The target is a bacterial ASCH domain-containing protein.

Target sequence: MNQAQIEDYWQSYLTMVAGGNSSSDEQYDAEPFGDNLQLADELGKLVLVGVKTATCSALWEWEAEGSPLPEVGLKTIVLDGKNKPLCIIETTEVKIRAFREVDAQFAYDEGEGDRSLDAWRTAHWEYFSRVLPLIGKEPTSDMPLVCERFRVVYK

Starting nanobody (VHH), numbered sequentially along the chain: EVQLVESGGGLVKPGGSLRLSCAASGFTISSYNMAWFRQAPGKEREFVSAITRSGSTYYVDSVKGRFTISRDNAKNSLYLQMNSLRAEDTAVYYCAAVKVIPRMGYVRFYWGQGTLVTVSS

Here is the predicted structure of the unmutated complex.
């Protein structure tokens, strides 16, 4: 991970927002989307062009990590498959919903595949079937998902 | 260089006990969820037990009450105490370190090379 390049990118954002007068102690995340290099490039592009404006995760993943849930206002530098910065997103909504309760609009806003609810359910069940056993869980239709919406704030 | 090295496998009679160890190098396990998996001949690798970063423990039903997972972050090591062993516990046991980045759909993991446990009379 190229930490110096990521920090330089964050500083350029702070300069743009403040017009040269910024707070340097704001925290940010920096990560690629997806679980491989090709997917990181594909999903990152969808975020960059505004097709992907939502993401979700299982609450059980947060519990296993012992990490606080994301909050509105969180800034994230989206990285490509080579860990280079693409854009900055800001979390605008966080809601917890069961897997079965995710609706067609949220699936569409995740921007993946054909953007249909059926494709969303198939792909996400497959993902959680790979990930959740690694932390001692199995996917269920009732499993709680942390559903985020976000917007691009810097390119 | 990142490594997970298992030890403590061997041959044991039914009803016996073994303690598996997994030593990590090149990274600190405190940042990872840790797990044991096993693979019997001709079968897919299956989950046995996990201990999360937050300290919660999980077990597949067939080993509950017999196996105990623990971690020692100061020694950078993971353990599996296996009691009341049965023939069906015969497998290669693998240590795994798993980091999940929930919001990004991102999983990083490392596997050990495995240690053989054989339970037979």
């Amino acid at each position: 991970m190229n930490q110096a390049q990521i920090e330089d990118y964050w500083q350029s954002y702070l300069t743009m927002v403040a017009g040269g007068n910024s707070s340097s102690d704001e925290q940010y995340d920096a990560e690629p989307f997806g679980d491989n290099l090709q997917l990181a490039d594909e999903l990152g592009k969808l975020v960059l062009v505004g097709v992907k404006t939502a993401t979700c995760s299982a609450l059980w993943e947060w519990e296993a990590e012992g990490s606080p849930l994301p909050e509105v206002g969180l800034k994230t530098i989206v990285l490509d498959g080579k860990n280079k910065p693409l854009c900055i997103i800001e979390t605008t909504e966080v809601k917890i919903r069961a897997f079965r309760e995710v609706d067609a609009q949220f699936a569409y806003d995740e921007g993946e595949g054909d953007r249909s609810l059926d494709a969303w359910r198939t792909a996400h069940w497959e993902y959680f079937s790979r990930v959740l056993p690694l932390i001692g869980k199995e996917p269920t239709s009732d499993m709680p998902l942390v559903c985020e919406r976000f917007r691009v704030v810097y390119k | 260089e990142v490594q997970l090295v298992e030890s403590g496998g061997g041959l044991v009679k039914p009803g016996g006990s073994l303690r598996l160890s997994c030593a990590a190098s090149g990274f600190t396990i405190s940042s990872y969820n840790m797990a044991w998996f096993r693979q019997a001949p001709g079968k897919e690798r299956e989950f046995v037990s996990a201990i999360t970063r937050s300290g919660s423990t999980y077990y597949v039903d067939s080993v509950k009450g017999r196996f105990t997972i623990s971690r020692d972050n100061a020694k950078n090591s993971l353990y599996l105490q296996m009691n009341s062993l049965r023939a069906e516990d015969t497998a290669v046991y693998y240590c795994a370190a798993v980091k999940v980045i929930p919001r990004m759909g991102y999983v990083r993991f490392y596997w050990g090379q495995g240690t053989l446990v054989t339970v037979s009379s």

Every structure and binding outcome described here is computed, and none has been measured.

The first variant combines Y58->I in CDR2 with R103->E in CDR3. The binder's Y58 lies against target G136 and K137, while R103 forms salt bridges with target D29 and E148, rests on W62 and hydrogen-bonds to T55, T76 and T91. Computationally, the binder carrying both swaps binds unfavorably compared with the starting design, which remains the running best. No reliable pose emerges. A glutamate would probably be repelled by the two target carboxylates, although its effect cannot be separated from that of Y58->I.

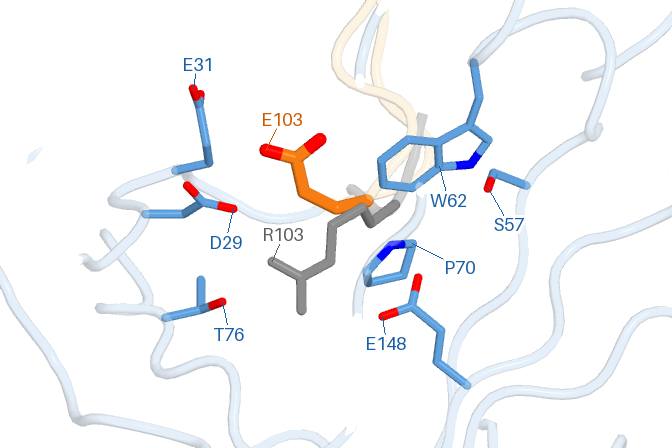
R103->E, with the old side chain in gray, the new one in orange, and target residues including D29, W62 and E148 in blue. These views use one predicted model apiece and draw its polar contacts as dashes; the description keeps to bonds found in a majority of the models.

The next variant pairs R53->K in CDR2 with P102->F in CDR3. R53 holds target E65 through a salt bridge and a hydrogen bond to its backbone, and P102 sits against target E61 and W62. The predicted result is a regression from the running best. The binder cannot be placed with confidence, so the cause is uncertain. Phenylalanine may be too bulky for the proline's position, and lysine may reproduce the arginine's bonds poorly.

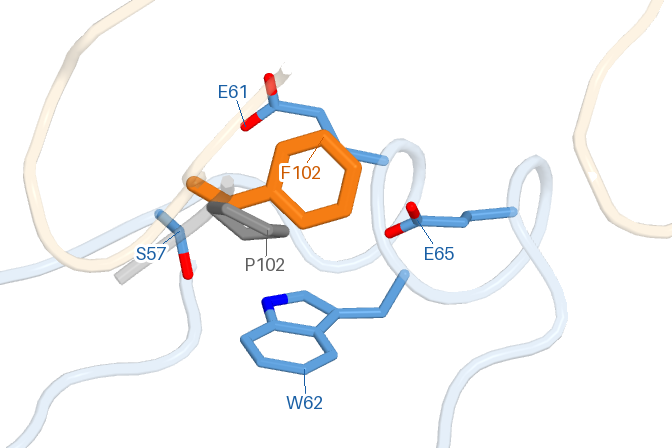
P102->F beside target S57, E61, W62 and E65.

R103->Y and M104->V alter adjacent CDR3 residues. R103 bridges target D29 and E148, and M104 lies along target E31, P32 and F33, with a backbone-to-backbone hydrogen bond to G34. The sequence containing these swaps is predicted to bind much more loosely. Its pose is too uncertain to assign contacts. Tyrosine cannot supply the positive charge, and the short, branched valine probably covers less surface than methionine.

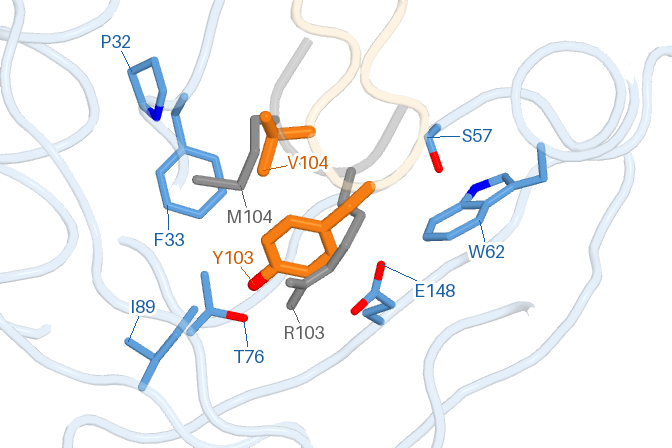
R103->Y and M104->V among target P32, F33, W62, T76 and E148.

P102->K and Y106->R place two positive charges in CDR3. P102 contacts target E61 and W62, and Y106 covers P32 and G34 in a target loop. This variant's modelled binding falls far short of the running best, and no dependable pose is found. Although acidic target residues lie nearby, both positions may be better suited to nonpolar packing, and removing proline may also loosen the binder's loop.

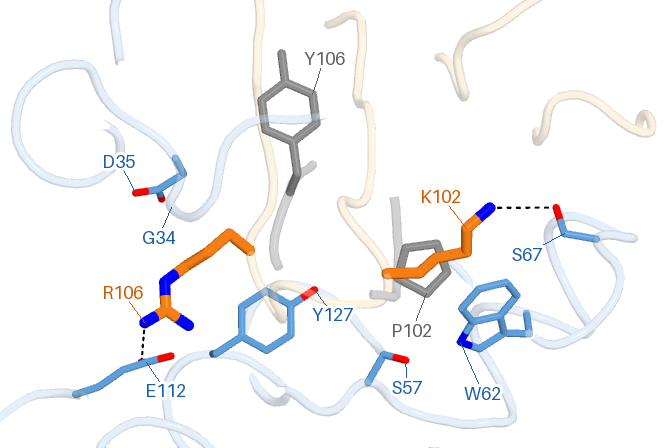
Y106->R and P102->K with target G34, D35, W62, E112 and Y127.

Y58->S, made alone, removes the CDR2 ring that lies against target G136 and K137. Versus the running best, this variant is predicted to be a much stronger binder, and it becomes the new running best. S58 touches target P133 and hydrogen-bonds to its backbone. The binder's A50 and V107 gain contact with target L134, while its N33 loses contact with target I135. The small hydroxyl side chain probably lets the nanobody settle differently against the end of this target helix.

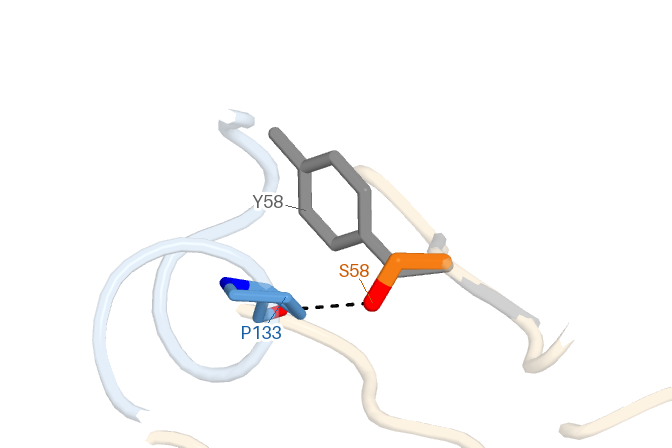
Y58->S near target P133, with the old binder superimposed on the new pose.

On this background, R103->Y is combined with G105->Y in CDR3. R103 still pairs with target D29 and E148, whereas G105 only grazes target Y127. Computationally, the binder carrying the two tyrosines binds very unfavorably compared with the running best. Y103 stays against target W62 and hydrogen-bonds to D29, but both salt bridges disappear. Y105 reaches target L43, H124 and Y127 and forms hydrogen bonds with D35, E110 and H124. These additions may fail to repay the lost charge pairing, or replacing glycine may itself strain the loop.

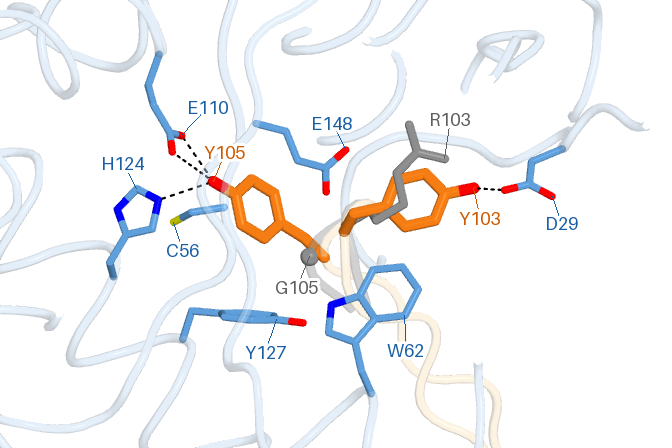
R103->Y and G105->Y with target D29, W62, E110, H124, Y127 and E148.

The next swaps are R53->W in CDR2 and V107->I in CDR3. In the running best, R53 hydrogen-bonds to the backbone of target A64, and V107 sits against target V131 and L134. The prediction is a large regression from the running best. Both new residues keep the same partners, so the contacts do not explain the loss. Extra bulk or the removal of a positive charge near target E65 could contribute.

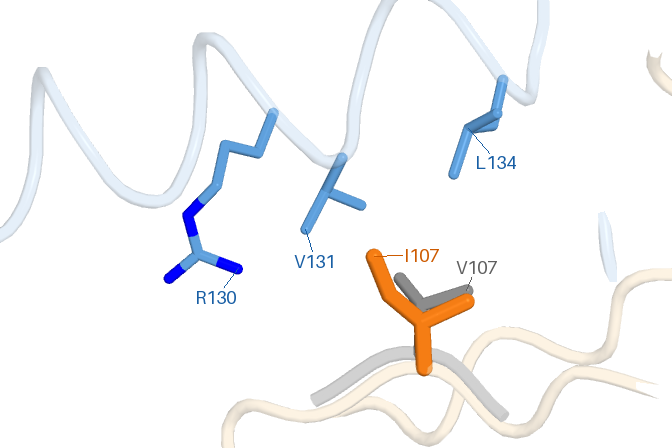
V107->I beside target R130, V131 and L134.

M104->S shortens the CDR3 side chain that spans target E31, P32 and F33. The sequence containing this single swap is expected to bind more loosely. S104 retains the F33 contact and the backbone bond to target G34, and adds a hydrogen bond to the backbone of P32. Elsewhere, the binder's R103 gains a salt bridge to target E31, and its G105 a backbone hydrogen bond to target Y127. These polar gains apparently do not replace methionine's packing against E31 and P32.

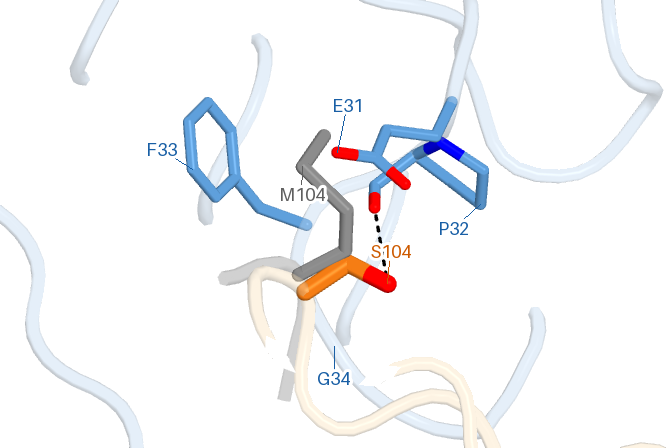
M104->S alongside target E31, P32, F33 and G34.

I101->N and Y106->K change two CDR3 residues facing target E31. I101 rests against it, while Y106 hydrogen-bonds to it, covers target P32, G34 and D35, and makes a backbone hydrogen bond to Y127. This variant's predicted binding underperforms the running best by a wide margin. N101 hydrogen-bonds to E31 and K106 forms a salt bridge with it, but the contacts of position 106 with G34, D35 and Y127 vanish. The binder's R103 also loses its backbone bond to target T55. Trading packing for polar bonds again appears costly along this stretch.

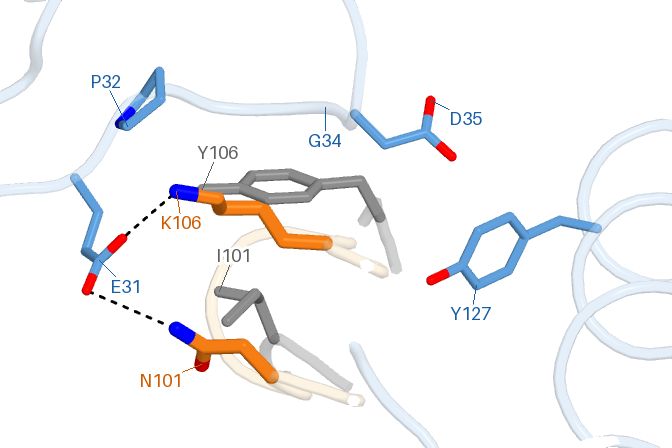
Y106->K and I101->N with target E31, P32, G34, D35 and Y127.

S56->D in CDR2 accompanies V100->L in CDR3. S56 has no persistent target contact, and V100 lies against target E61 and E65, bonding to E65 through its backbone. Versus the running best, this variant is predicted to be the stronger binder, and both swaps are carried forward. L100 keeps the valine's contacts and extends to target I135. The binder's R53 and K99 gain interactions with target E65, though its S58 loses packing against target P133. Because D56 has no steady partner, leucine's longer reach is a plausible explanation, but neither swap is tested alone.

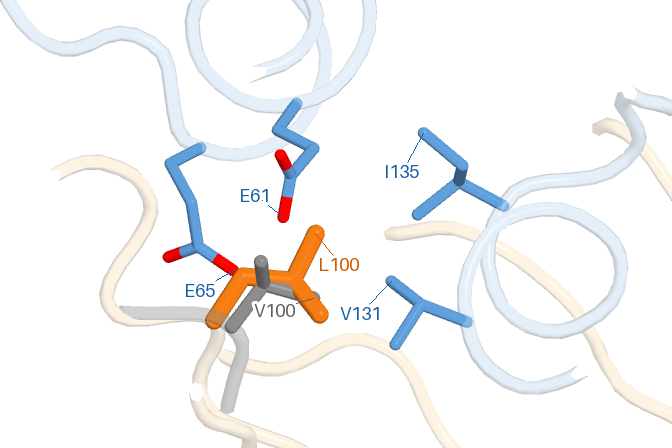
V100->L among target E61, E65, V131 and I135.

V98->T introduces a hydroxyl into a CDR3 side chain that touches target L134. Computationally, the binder carrying it binds comparably to the running best, and the swap is not kept. T98 still meets L134, and the binder's Y106 gains contact with target P32. Threonine's close resemblance to valine in shape probably preserves the fit.

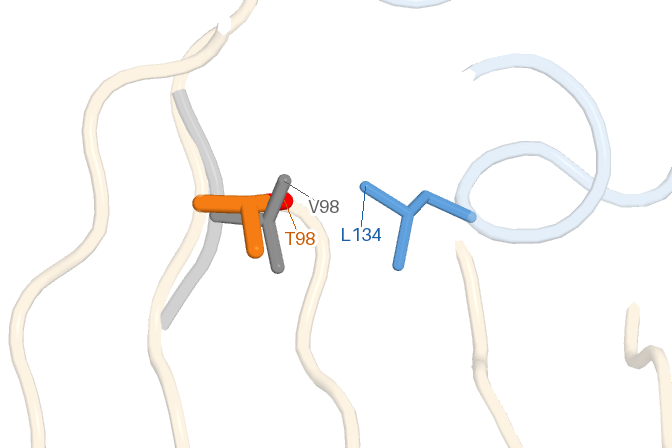
V98->T next to target L134.

T28->S in CDR1 and S54->L in CDR2 replace residues with no lasting target contact in the running best. The predicted result is essentially no change, and neither swap is retained. The new residues also lack steady partners, which probably explains the indifference, although the binder's Y106 again picks up target P32.

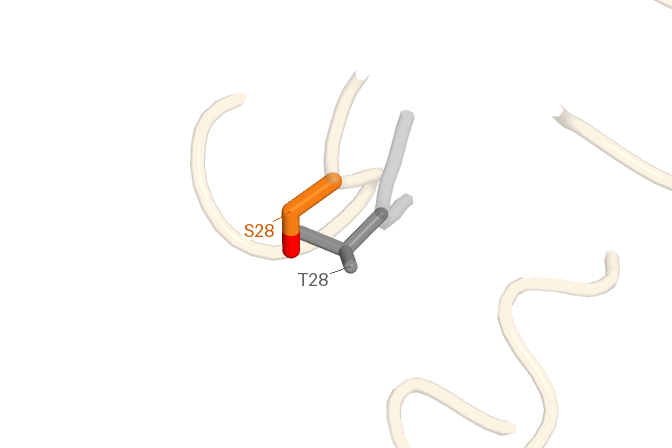
T28->S, with no target residue near enough to be drawn.

T52->S in CDR2 is paired with Y106->I in CDR3. T52 touches target I135, and Y106 lies over target G34 and D35 with a backbone hydrogen bond to Y127. The sequence containing both swaps is predicted to bind more tightly and becomes the running best. S52 keeps the I135 contact, and I106 rests on target P32 and G34. The binder's D56 now touches target G136 and forms a salt bridge with K137, and its N33 regains target I135, while R53 loses packing against target E65. The two smaller side chains may let the loops seat more closely, though their separate contributions are unknown.

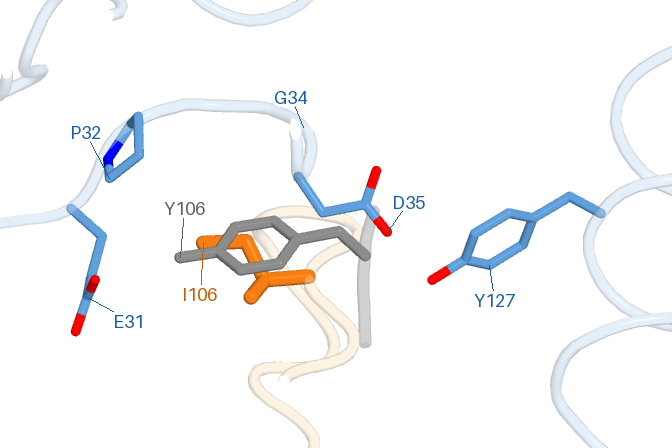
Y106->I with target E31, P32, G34, D35 and Y127.

P102->S and M104->T put small hydroxyl side chains into CDR3. P102 sits against target E61 and W62, and M104 now contacts target E31, P32, F33 and T76. This variant's computed binding greatly underperforms the running best. S102 keeps the proline's partners, while T104 loses T76 and adds a hydrogen bond to the backbone of target P32. Such modest changes explain little of so large a drop. The loss of proline's rigidity and of methionine's long nonpolar chain may both matter.

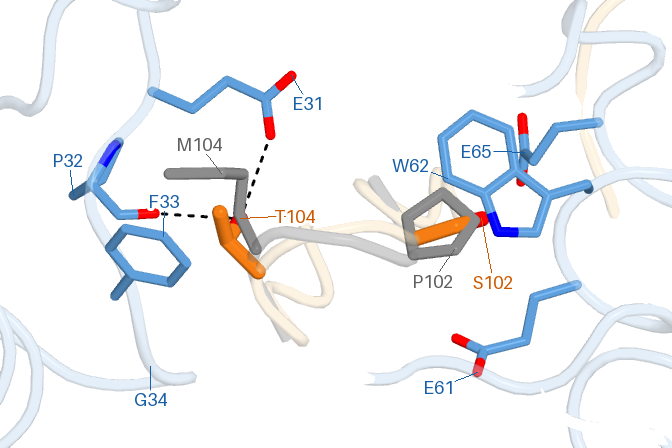
M104->T and P102->S with target E31, P32, F33, E61 and W62.

T57->N in CDR2 comes with F109->M in CDR3. T57 only brushes target G136, and F109 leans on target L134. Versus the running best, this variant is predicted to be about as good a binder, and the swaps are not adopted. N57 remains marginal, and M109 makes only faint contact with L134. The ring at position 109 may contribute little because several other binder residues surround that leucine.

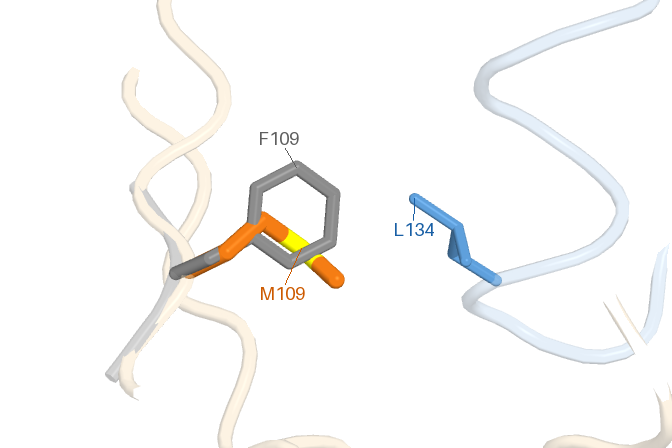
F109->M beside target L134.

L100->Y and R103->Y introduce two aromatic rings into CDR3. L100 contacts target E61, E65 and V131, while R103 bridges target D29 and E148 and hydrogen-bonds to T55, T76 and T91. Computationally, the binder carrying this pair binds far less favorably than the running best. Y100 keeps only its interactions with E65. Y103 lies against target T55, W62, P70 and E148, with none of the arginine's salt bridges or hydrogen bonds. A ring seems a poor substitute for positive charge here, although reduced packing at position 100 may share the responsibility.

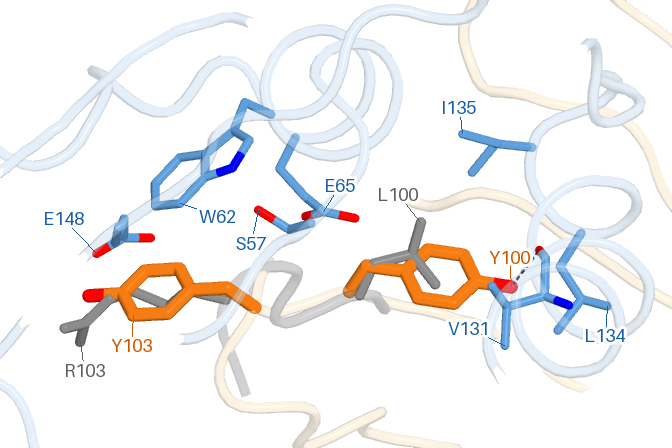
R103->Y and L100->Y among target W62, E65, V131, I135 and E148.

K99->R and R108->D change two charged CDR3 residues. K99 forms a salt bridge with target E65, and R108 forms one with target E31. The modelled result is a large regression from the running best. R99 keeps its bridge, but D108 has no stable partner and is probably repelled by E31. The binder's N33 and L100 also lose their hydrogen bonds to target E65, perhaps because the larger arginine disturbs that site. New contacts, including a salt bridge from binder K64 to target E138, apparently do not compensate.

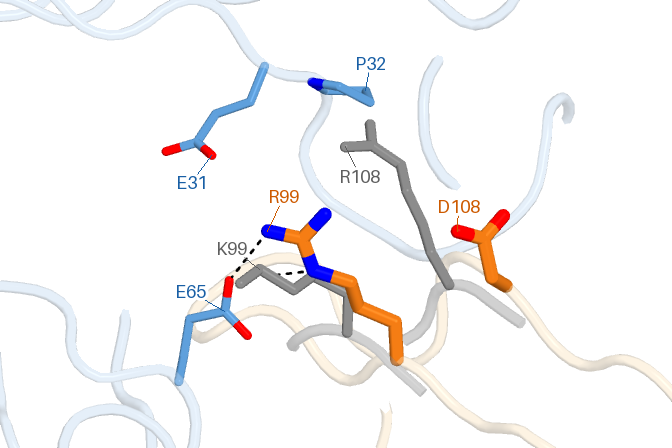
K99->R and R108->D with target E31, P32 and E65.

The best design overall carries T52->S, S56->D, Y58->S, V100->L and Y106->I. It is predicted to bind far better than the starting design, and its interface is modelled with confidence.

Final sequence: EVQLVESGGGLVKPGGSLRLSCAASGFTISSYNMAWFRQAPGKEREFVSAISRSGDTSYVDSVKGRFTISRDNAKNSLYLQMNSLRAEDTAVYYCAAVKLIPRMGIVRFYWGQGTLVTVSS

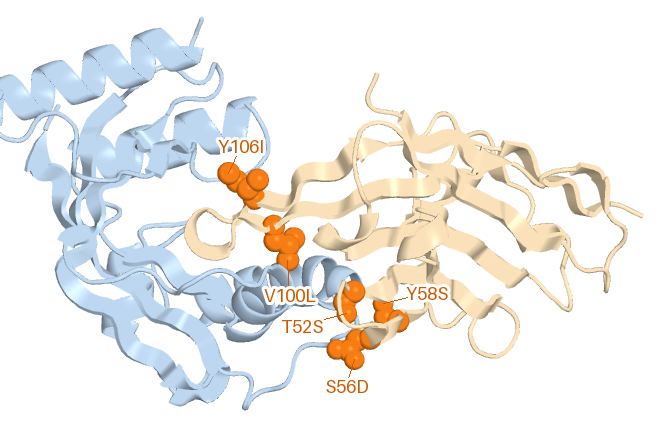
The whole final complex, with the target in pale blue, the binder in pale orange and the side chains that differ from the start as orange spheres.

The predictions favor a binder that meets this target's acidic residues with precisely placed positive charges. In CDR3, R103 pairs with target D29 and E148, R108 with target E31, and K99 with target E65, which the binder's N33, R53 and L100 also engage. Between these charges, nonpolar side chains are favored: leucine at 100 against the target helices, proline at 102 against E61 and W62, methionine at 104 along E31 to F33, and isoleucine at 101 and 106 against E31, P32 and G34. Of these preferences, only the one at 104 is supported by a single swap.

Around target P133 to K137, the predictions favor hydrophobic cover for L134 from the binder's F37, F47, A50 and V98, together with small polar residues in CDR2. Serine at 58, bonded to the backbone of P133, gives the clearest predicted gain. Serine at 52 touches target I135 and aspartate at 56 pairs with target K137, though each arrives with a second swap. Binder positions 28, 54, 57, 98 and 109 tolerate the swaps tried.

The predictions disfavor variants that put an acidic residue at binder position 103 or 108, put tyrosine at 103, replace R53 or P102, shorten M104, or place a positive charge at 106, although most of this evidence comes from paired swaps. Added hydrogen bonds and salt bridges are not expected to help when they cost CDR3 its nonpolar packing or its existing charge pairs.